Client: Here are a Bacteroidales GIY-YIG domain-containing protein and a 63-residue minibinder designed against it.

Target: MKFNTIDDLKASGFEGFIPVAQLQTDSTAIPRTAGVYMVVYTGENIPEFLPCGTGGFFKGKDPNVSITELETNWVKNTCVVYIGKAGTTLRKRLNQYLKFGNRQNIGHWGGRYIWQIKNSGNLLLCWKPTPDEDPETVETALIARFKEQRGGHRPFANLKD

Starting binder: QHMTPEEAAHEYIDNVGTDTLVDRIYRETGIGASDDDDNEADNAALDRALAAEFDRAYDEANR

In silico complex, binder last:
């Protein structure tokens, strides 16, 4: 599997590719199945980063990091900025992620760097149902393949394996 | 290493991963089962369960 373009992701069975802002308003396109998901950046160059994004303050902690840290962590030559999974349903999980990214102070802290991308509402979400596989196993394999193709680097917003 | 309990709890959440914690909470308690966007009771229960995971990690680091 390649992570260069949206067409690469579609060829591997990913669906949706719907703007974050649209899904924050109406999430009914997201399947009610277990699976994996990706956050996609369609710009050709490193995005502008905001010193203060839209992520929530879980346990009162500021989710924002320095622009230098964001720039240092940016991974070139890929449209994929985050890989995640849902063992319950993609719709439930992504609704919580989107609430966090809309200033809700809830515990969906993972993948928070995307909320400092200027116009993060224009990022795309895509997903792949995994009815016959453990989503954690699929996610682990995706991250491993990403790292193999990117000099050992995880996706931009994946801070841990 | 001399992290504060708060720093250790946030690092715990980052190390395990929110997606994994939510799956574990569901598996152990059934909380987070509703895929109805408007199920405020289930949403609030999940929010409290994630906060409790943080509190447990905080208390562990503070021992």
């Amino acid at each position: 599997m390649k992570f260069n373009t949206i067409d690469d992701l579609k060829a591997s069975g990913f669906e949706g590719f719907i703007p974050v802002a649209q899904l924050q308003t109406d999430s009914t396109a997201i399947p009610r199945t277990a699976g994996v998901y990706m956050v996609v950046y369609t710009g050709e160059n490193i995005p502008e980063f905001l010193p203060c994004g839209t992520g929530g303050f879980f346990k009162g902690k500021d989710p924002n990091v320095s622009i230098t840290e964001l720039e240092t962590n940016w991974v070139k030559n890929t449209c994929v900025v985050y890989i995640g999974k849902a063992g319950t349903t993609l719709r439930k999980r992504l609704n919580q992620y989107l609430k966090f990214g809309n200033r809700q102070n809830i515990g969906h802290w993972g993948g928070r760097y995307i909320w400092q991308i200027k116009n993060s509402g224009n990022l795309l979400l895509c997903w792949k149902p995994t009815p016959d596989e453990d989503p954690e196993t699929v996610e682990t394999a995706l991250i491993a393949r990403f790292k193999e193709q990117r000099g050992g680097h995880r996706p931009f917003a994946n801070l841990k394996d | 290493q001399h992290m504060t309990p708060e720093e250790a709890a946030h690092e715990y959440i980052d190390n395990v991963g929110t997606d994994t914690l939510v799956d574990r909470i569901y598996r152990e308690t059934g909380i987070g089962a509703s895929d109805d966007d408007d199920n405020e009771a289930d949403n609030a229960a999940l929010d409290r369960a994630l906060a409790a995971e943080f509190d447990r990690a905080y208390d562990e680091a503070n021992r």

How does the binder sit?

Consultant: All structures and binding outcomes here are computed predictions, with no assay behind them. The binder lays three helices and an acidic loop against a largely basic surface. Helix 1 meets the target's F58, K61 and R112. Helix 2 lies along its K85, R93 and G107–G110 loop. The acidic loop reaches the target's R32, K92 and N95, and helix 3 runs past its K92, Q96, I106 and K59. Each mutant is built on the baseline, the best design so far.

Client: The binder's G32, in the loop, only grazes the target's T88 and K92. Does G32→D damage binding?

Consultant: It does; predicted binding suffers badly. The binder adopts a different pose, and the aspartate finds no lasting partner. The loop may need glycine's backbone freedom.

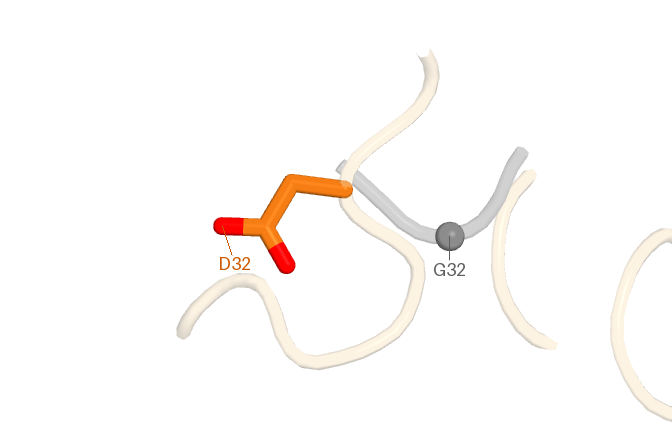
G32→D, with the old binder laid onto the new pose and no target residue near enough to draw; close-ups show old side chains in gray, new in orange and target residues in blue. These views use one predicted model apiece and draw its polar contacts as dashes; the text follows the consensus of the predictions, so the two can differ.

Client: On binder helix 3, D42 forms a salt bridge with the target's K92. Does D42→N bind more tightly than the baseline?

Consultant: No, predicted binding is weaker. Asparagine still hydrogen-bonds to that lysine, but the lost charge pairing probably matters.

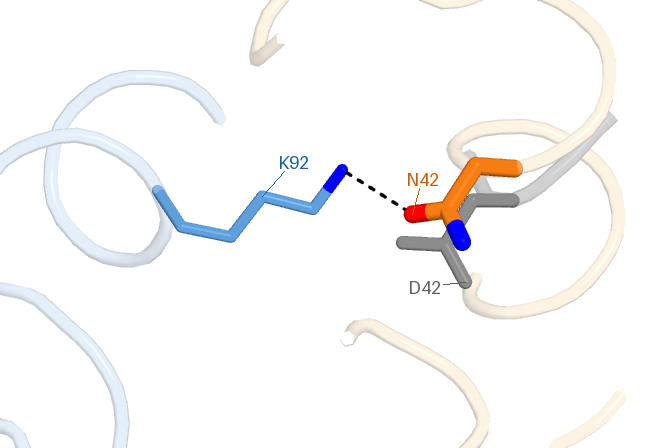
D42→N beside the target's K92.

Client: At that same salt bridge, does D42→E do anything to binding?

Consultant: Yes, it is predicted to strengthen it. Glutamate keeps the bridge, and its longer reach may let the loop settle better: the binder's G32 backbone now bonds to the target's K92, and D37 replaces D35 as partner to the target's R32. This becomes the baseline.

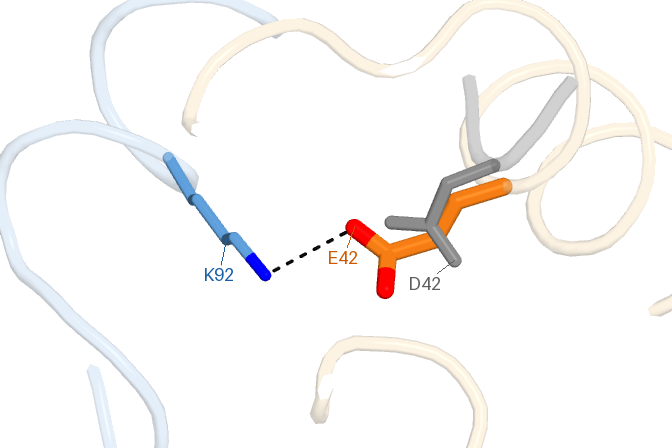
D42→E beside the target's K92.

Client: The binder's N15 skims the target's K160, and A51 its F58 and K59. T18 rests on its H108 and bonds to its G110 backbone. After N15→D + T18→F + A51→D, does the binder attach better?

Consultant: No, it is expected to attach less well. D51 gains a salt bridge to the target's K59, and D15 stays marginal. F18 lies against the target's H108–G110 but loses the hydrogen bond. That may be the cost, though the changes aren't separated.

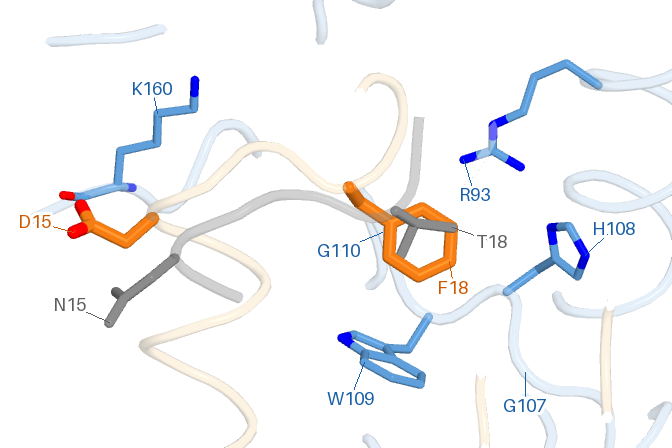
T18→F and N15→D with the target's R93, G107–G110 and K160.

Client: D47, on binder helix 3, has little contact with the target's I106 and G107. Does D47→Q retain, exceed or fall short of baseline binding?

Consultant: It exceeds it in the predictions. Glutamine sits against I106 and hydrogen-bonds to the G107 backbone. A neutral amide, which can donate hydrogen bonds, probably suits this uncharged patch better than a carboxylate. It joins E42 in the baseline.

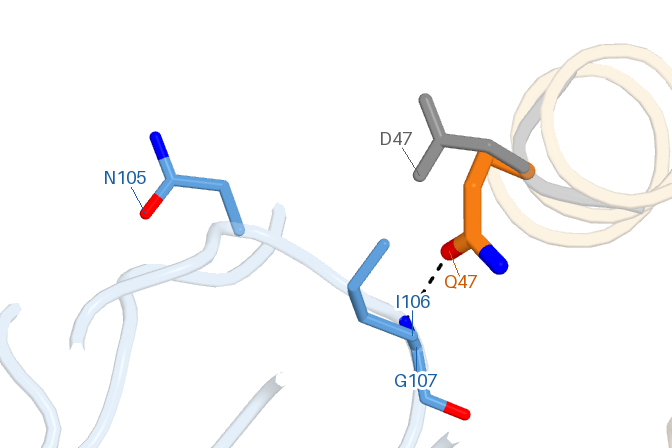
D47→Q with the target's N105, I106 and G107.

Client: The binder's F54 leans on the target's F58 and K59. Is F54→H worth pursuing?

Consultant: Not for binding, which is predicted to be unchanged. Histidine covers the same residues, so a smaller, more polar ring seems sufficient. The baseline keeps F54.

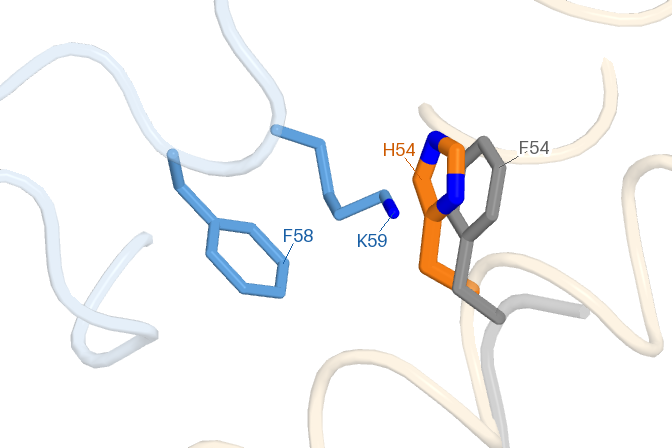
F54→H with the target's F58 and K59.

Client: In the binder's loop, D37 has salt bridges to the target's R32 and R91 and a backbone bond to its N95. Does D37→K harm binding?

Consultant: It does; modelled binding suffers. Lysine lies against the target's N95 and makes a backbone bond to its K99, but the bridges vanish. A positive charge is probably unwelcome beside those arginines.

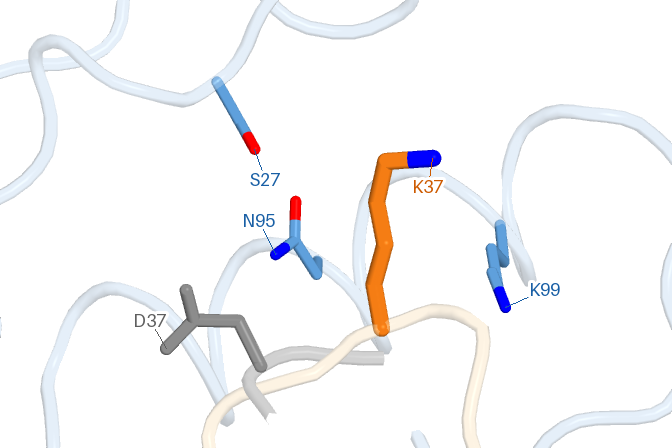
D37→K with the target's S27, N95 and K99, the old binder laid onto the new pose.

Client: The binder's D14 pairs with the target's R112, and D37 with those arginines. D19 pairs with its R93 and hydrogen-bonds to its Y37, H108 and K85 backbone, though close to its acidic E139. Does D14→E + D19→Q + D37→E bind more tightly?

Consultant: No, computed binding is far weaker. E14 keeps its bridge, while E37 bridges only to the target's R32. Q19 loses the R93 bridge and the H108 hydrogen bond. Disturbing that network is a plausible cause, but no change can be blamed alone.

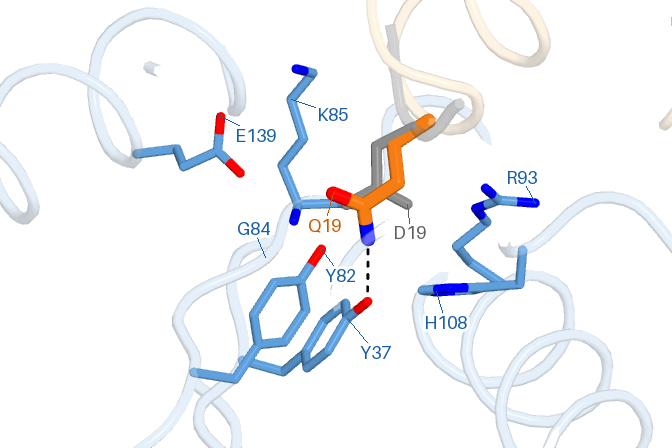
D19→Q with the target's Y37, Y82, G84, K85, R93, H108 and E139.

Client: The binder's D35 now just brushes the target's R32. Does D35→N have any effect?

Consultant: Not really, it is predicted to be neutral. Asparagine makes no persistent contact, and there was apparently little to lose. D35 stays.

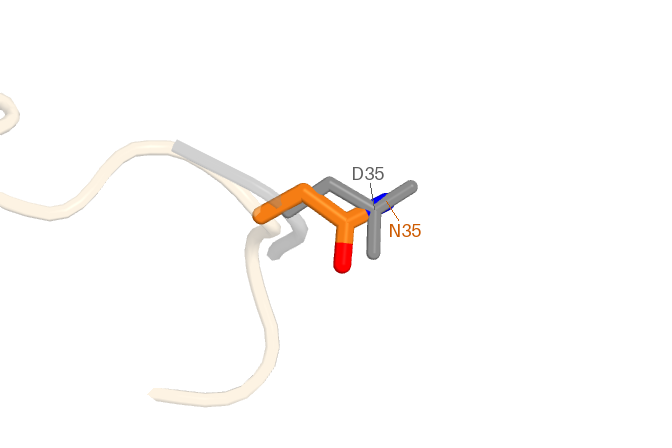
D35→N, with no target residue close enough to draw.

Client: The binder's Y26 rests on the target's T88, S34 makes a backbone bond to its K92, and F54 covers its F58 and K59. After Y26→P + S34→L + F54→M, does it attach better?

Consultant: No, it is predicted to attach far less well, with no reliable placement from which to read contacts. Proline could disrupt helix 2, though the other changes may contribute.

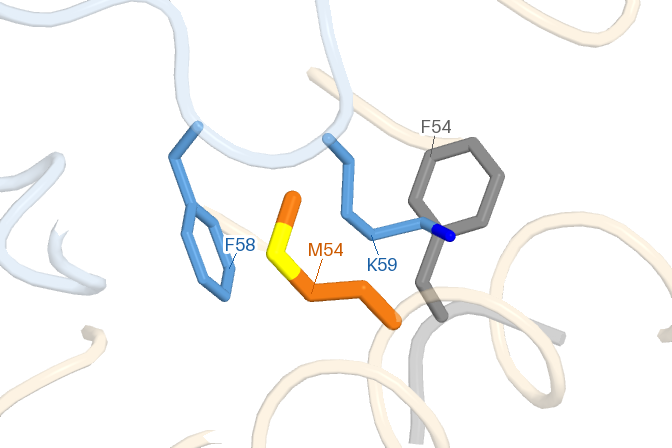
F54→M with the target's F58 and K59.

Client: The binder's I13 and F54 both touch the target's F58, and D23 bonds to its G87 backbone. Where does I13→M + D23→Y + F54→Y stand against the baseline?

Consultant: It retains about the same predicted binding. M13 still touches the target's F58, while Y54 keeps only K59. Y23 stretches across the target's G87 and D134–E136, hydrogen-bonding to D134. Gains and losses may cancel, and the baseline stands.

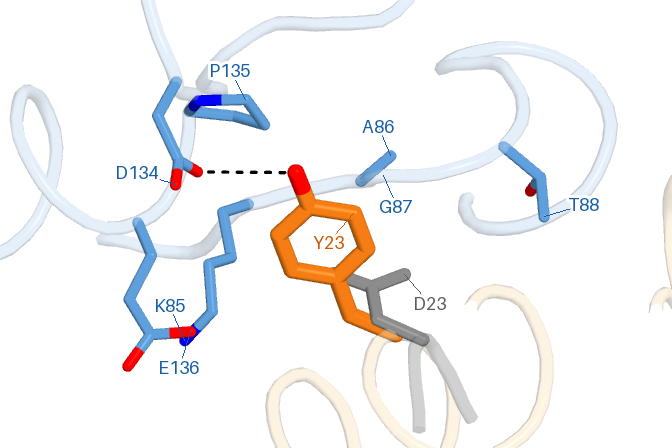
D23→Y with the target's K85–T88 and D134–E136.

Client: D38, in the binder's loop, has a salt bridge to the target's K99. Is D38→E worth pursuing?

Consultant: Not for binding; the prediction hardly moves. The bridge survives, so either acid seems to serve. D38 stays.

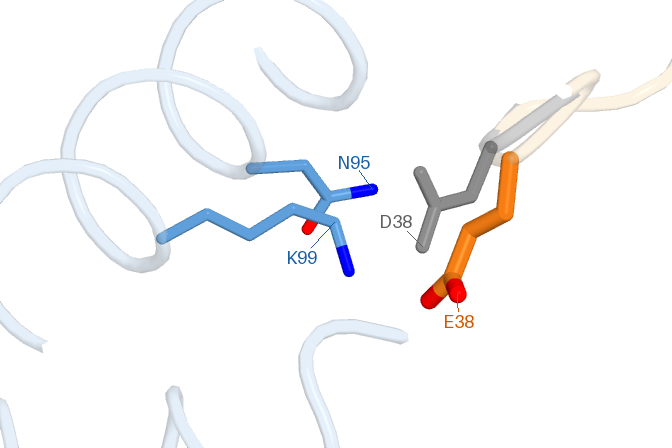
D38→E with the target's N95 and K99.

Client: On binder helix 1, D14 pairs with the target's R112. Does D14→Y damage binding?

Consultant: It does; predicted binding declines. Tyrosine settles against the target's W109, but that contact apparently cannot repay the lost salt bridge.

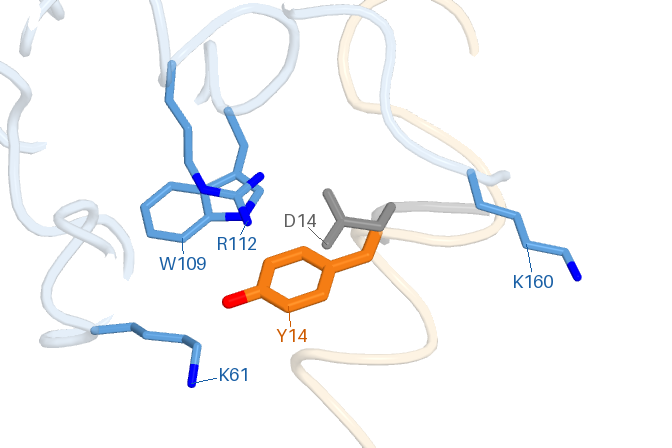
D14→Y with the target's K61, W109, R112 and K160.

Client: The binder's D19 ties into the target's Y37, K85, R93 and H108. Does D19→P bind more tightly?

Consultant: No, expected binding is far weaker, and no trustworthy pose emerges. Proline removes the carboxylate behind those bonds and may also distort the backbone.

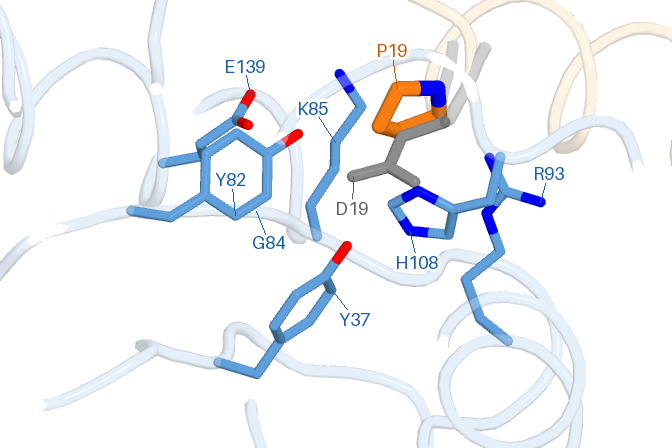
D19→P laid onto the baseline pose, with the target's Y37, Y82, G84, K85, R93, H108 and E139.

Client: The binder's E11 pairs with the target's K160, Q47 engages its I106 and G107, and L50 touches its F58 and G107. Does E11→Q + Q47→N + L50→I alter binding?

Consultant: Not really, the set is computed to be neutral. N47 and I50 preserve their predecessors' contacts. Q11 loses the salt bridge, which suggests that bridge is dispensable. None is carried forward.

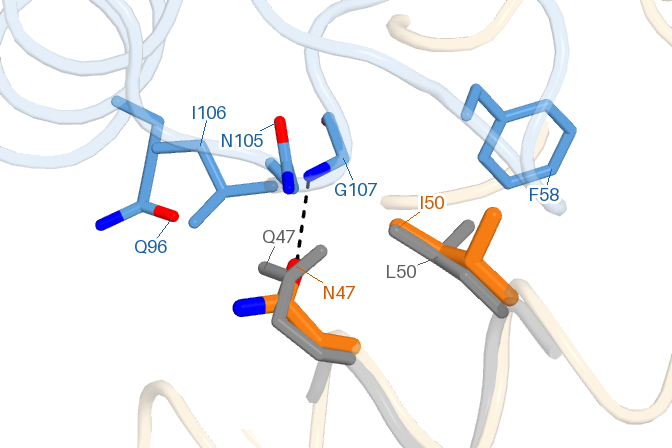
Q47→N and L50→I with the target's F58, Q96 and N105–G107.

Client: Back to the binder's D23 and its bond to the target's G87 backbone. After D23→N, does it attach better?

Consultant: No, it is predicted to attach far less well. Asparagine touches G87 without the hydrogen bond and the pose shifts, costing the binder's D19 its bond to the target's H108 and D37 its bond to N95. Lost charge can't be the whole story, since tyrosine was tolerated here alongside other changes, perhaps through its extra contacts.

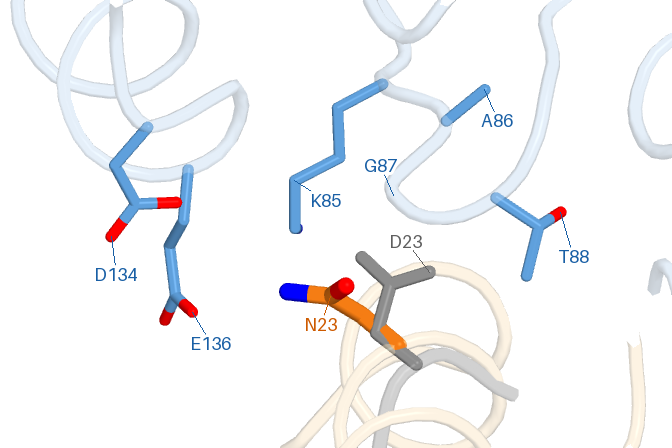
D23→N with the target's K85–T88, D134 and E136.

Client: The binder's H10 touches the target's F58 and K61, T18 bonds to its R93 and W109 backbone, and V22 rests on its R93. Does H10→Y + T18→S + V22→Y match, exceed or fall short of the baseline?

Consultant: It exceeds it in predicted binding. Y10 hydrogen-bonds to the target's F58 and K59 backbone and lies against its K61 and W109. S18 bonds to the target's W109 and G110 backbone. Y22 spans its R93, Q96 and H108, hydrogen-bonding to Q96. The tyrosines plausibly help by combining broad contact with a polar tip, but the credit belongs to the set, which becomes the baseline.

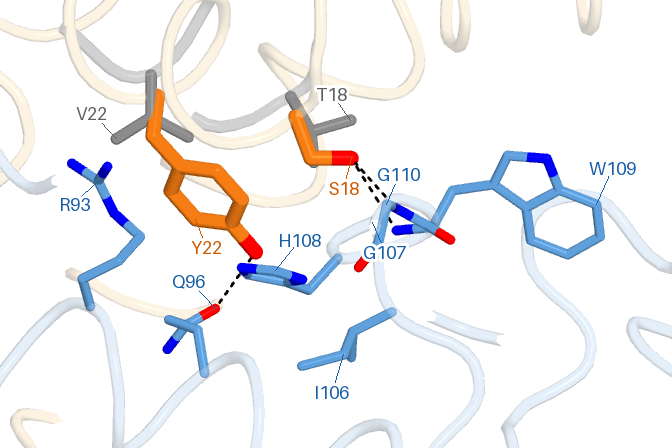
T18→S and V22→Y with the target's R93, Q96 and I106–G110.

Client: Which design is best overall?

Consultant: That one, carrying H10→Y + T18→S + V22→Y + D42→E + D47→Q. It is predicted to bind far better than the start, with a confidently modelled interface.

Final binder: QHMTPEEAAYEYIDNVGSDTLYDRIYRETGIGASDDDDNEAENAALQRALAAEFDRAYDEANR

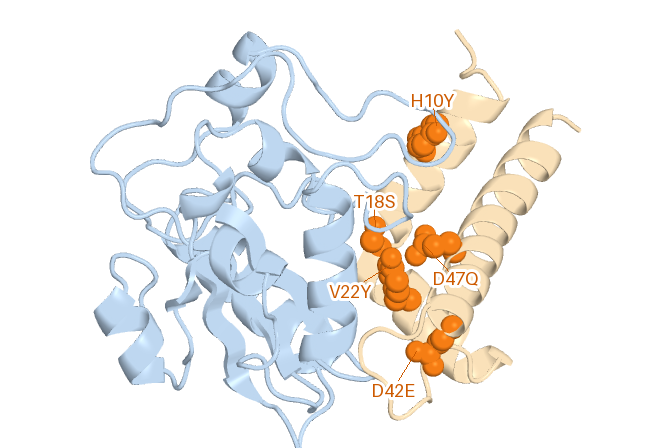
The final complex, with the target pale blue, the binder pale orange and side chains that differ from the start as orange spheres.

Client: So what does this target want from a binder?

Consultant: The predictions favor well-placed acids facing its basic residues: binder D14 at R112, D19 at R93, D37 at R32 and R91, and E42 at K92, along with D23 beside the target's K85 and G87. They favor hydrogen-bonding side chains along the target's I106–G110 loop, with an amide at binder position 47 and a small hydroxyl at 18. Tyrosines at 10 and 22 are favored as a set with that serine. Binder positions 35, 38 and 54 tolerate the conservative single changes tried.

The predictions argue against replacing G32 with an acid, putting lysine at 37, tyrosine at 14 or proline in helix 2, and swapping the acid at 23 or 42 for asparagine. Extra negative charge is no general remedy: it seems useful where it reaches a partner without disturbing the pose.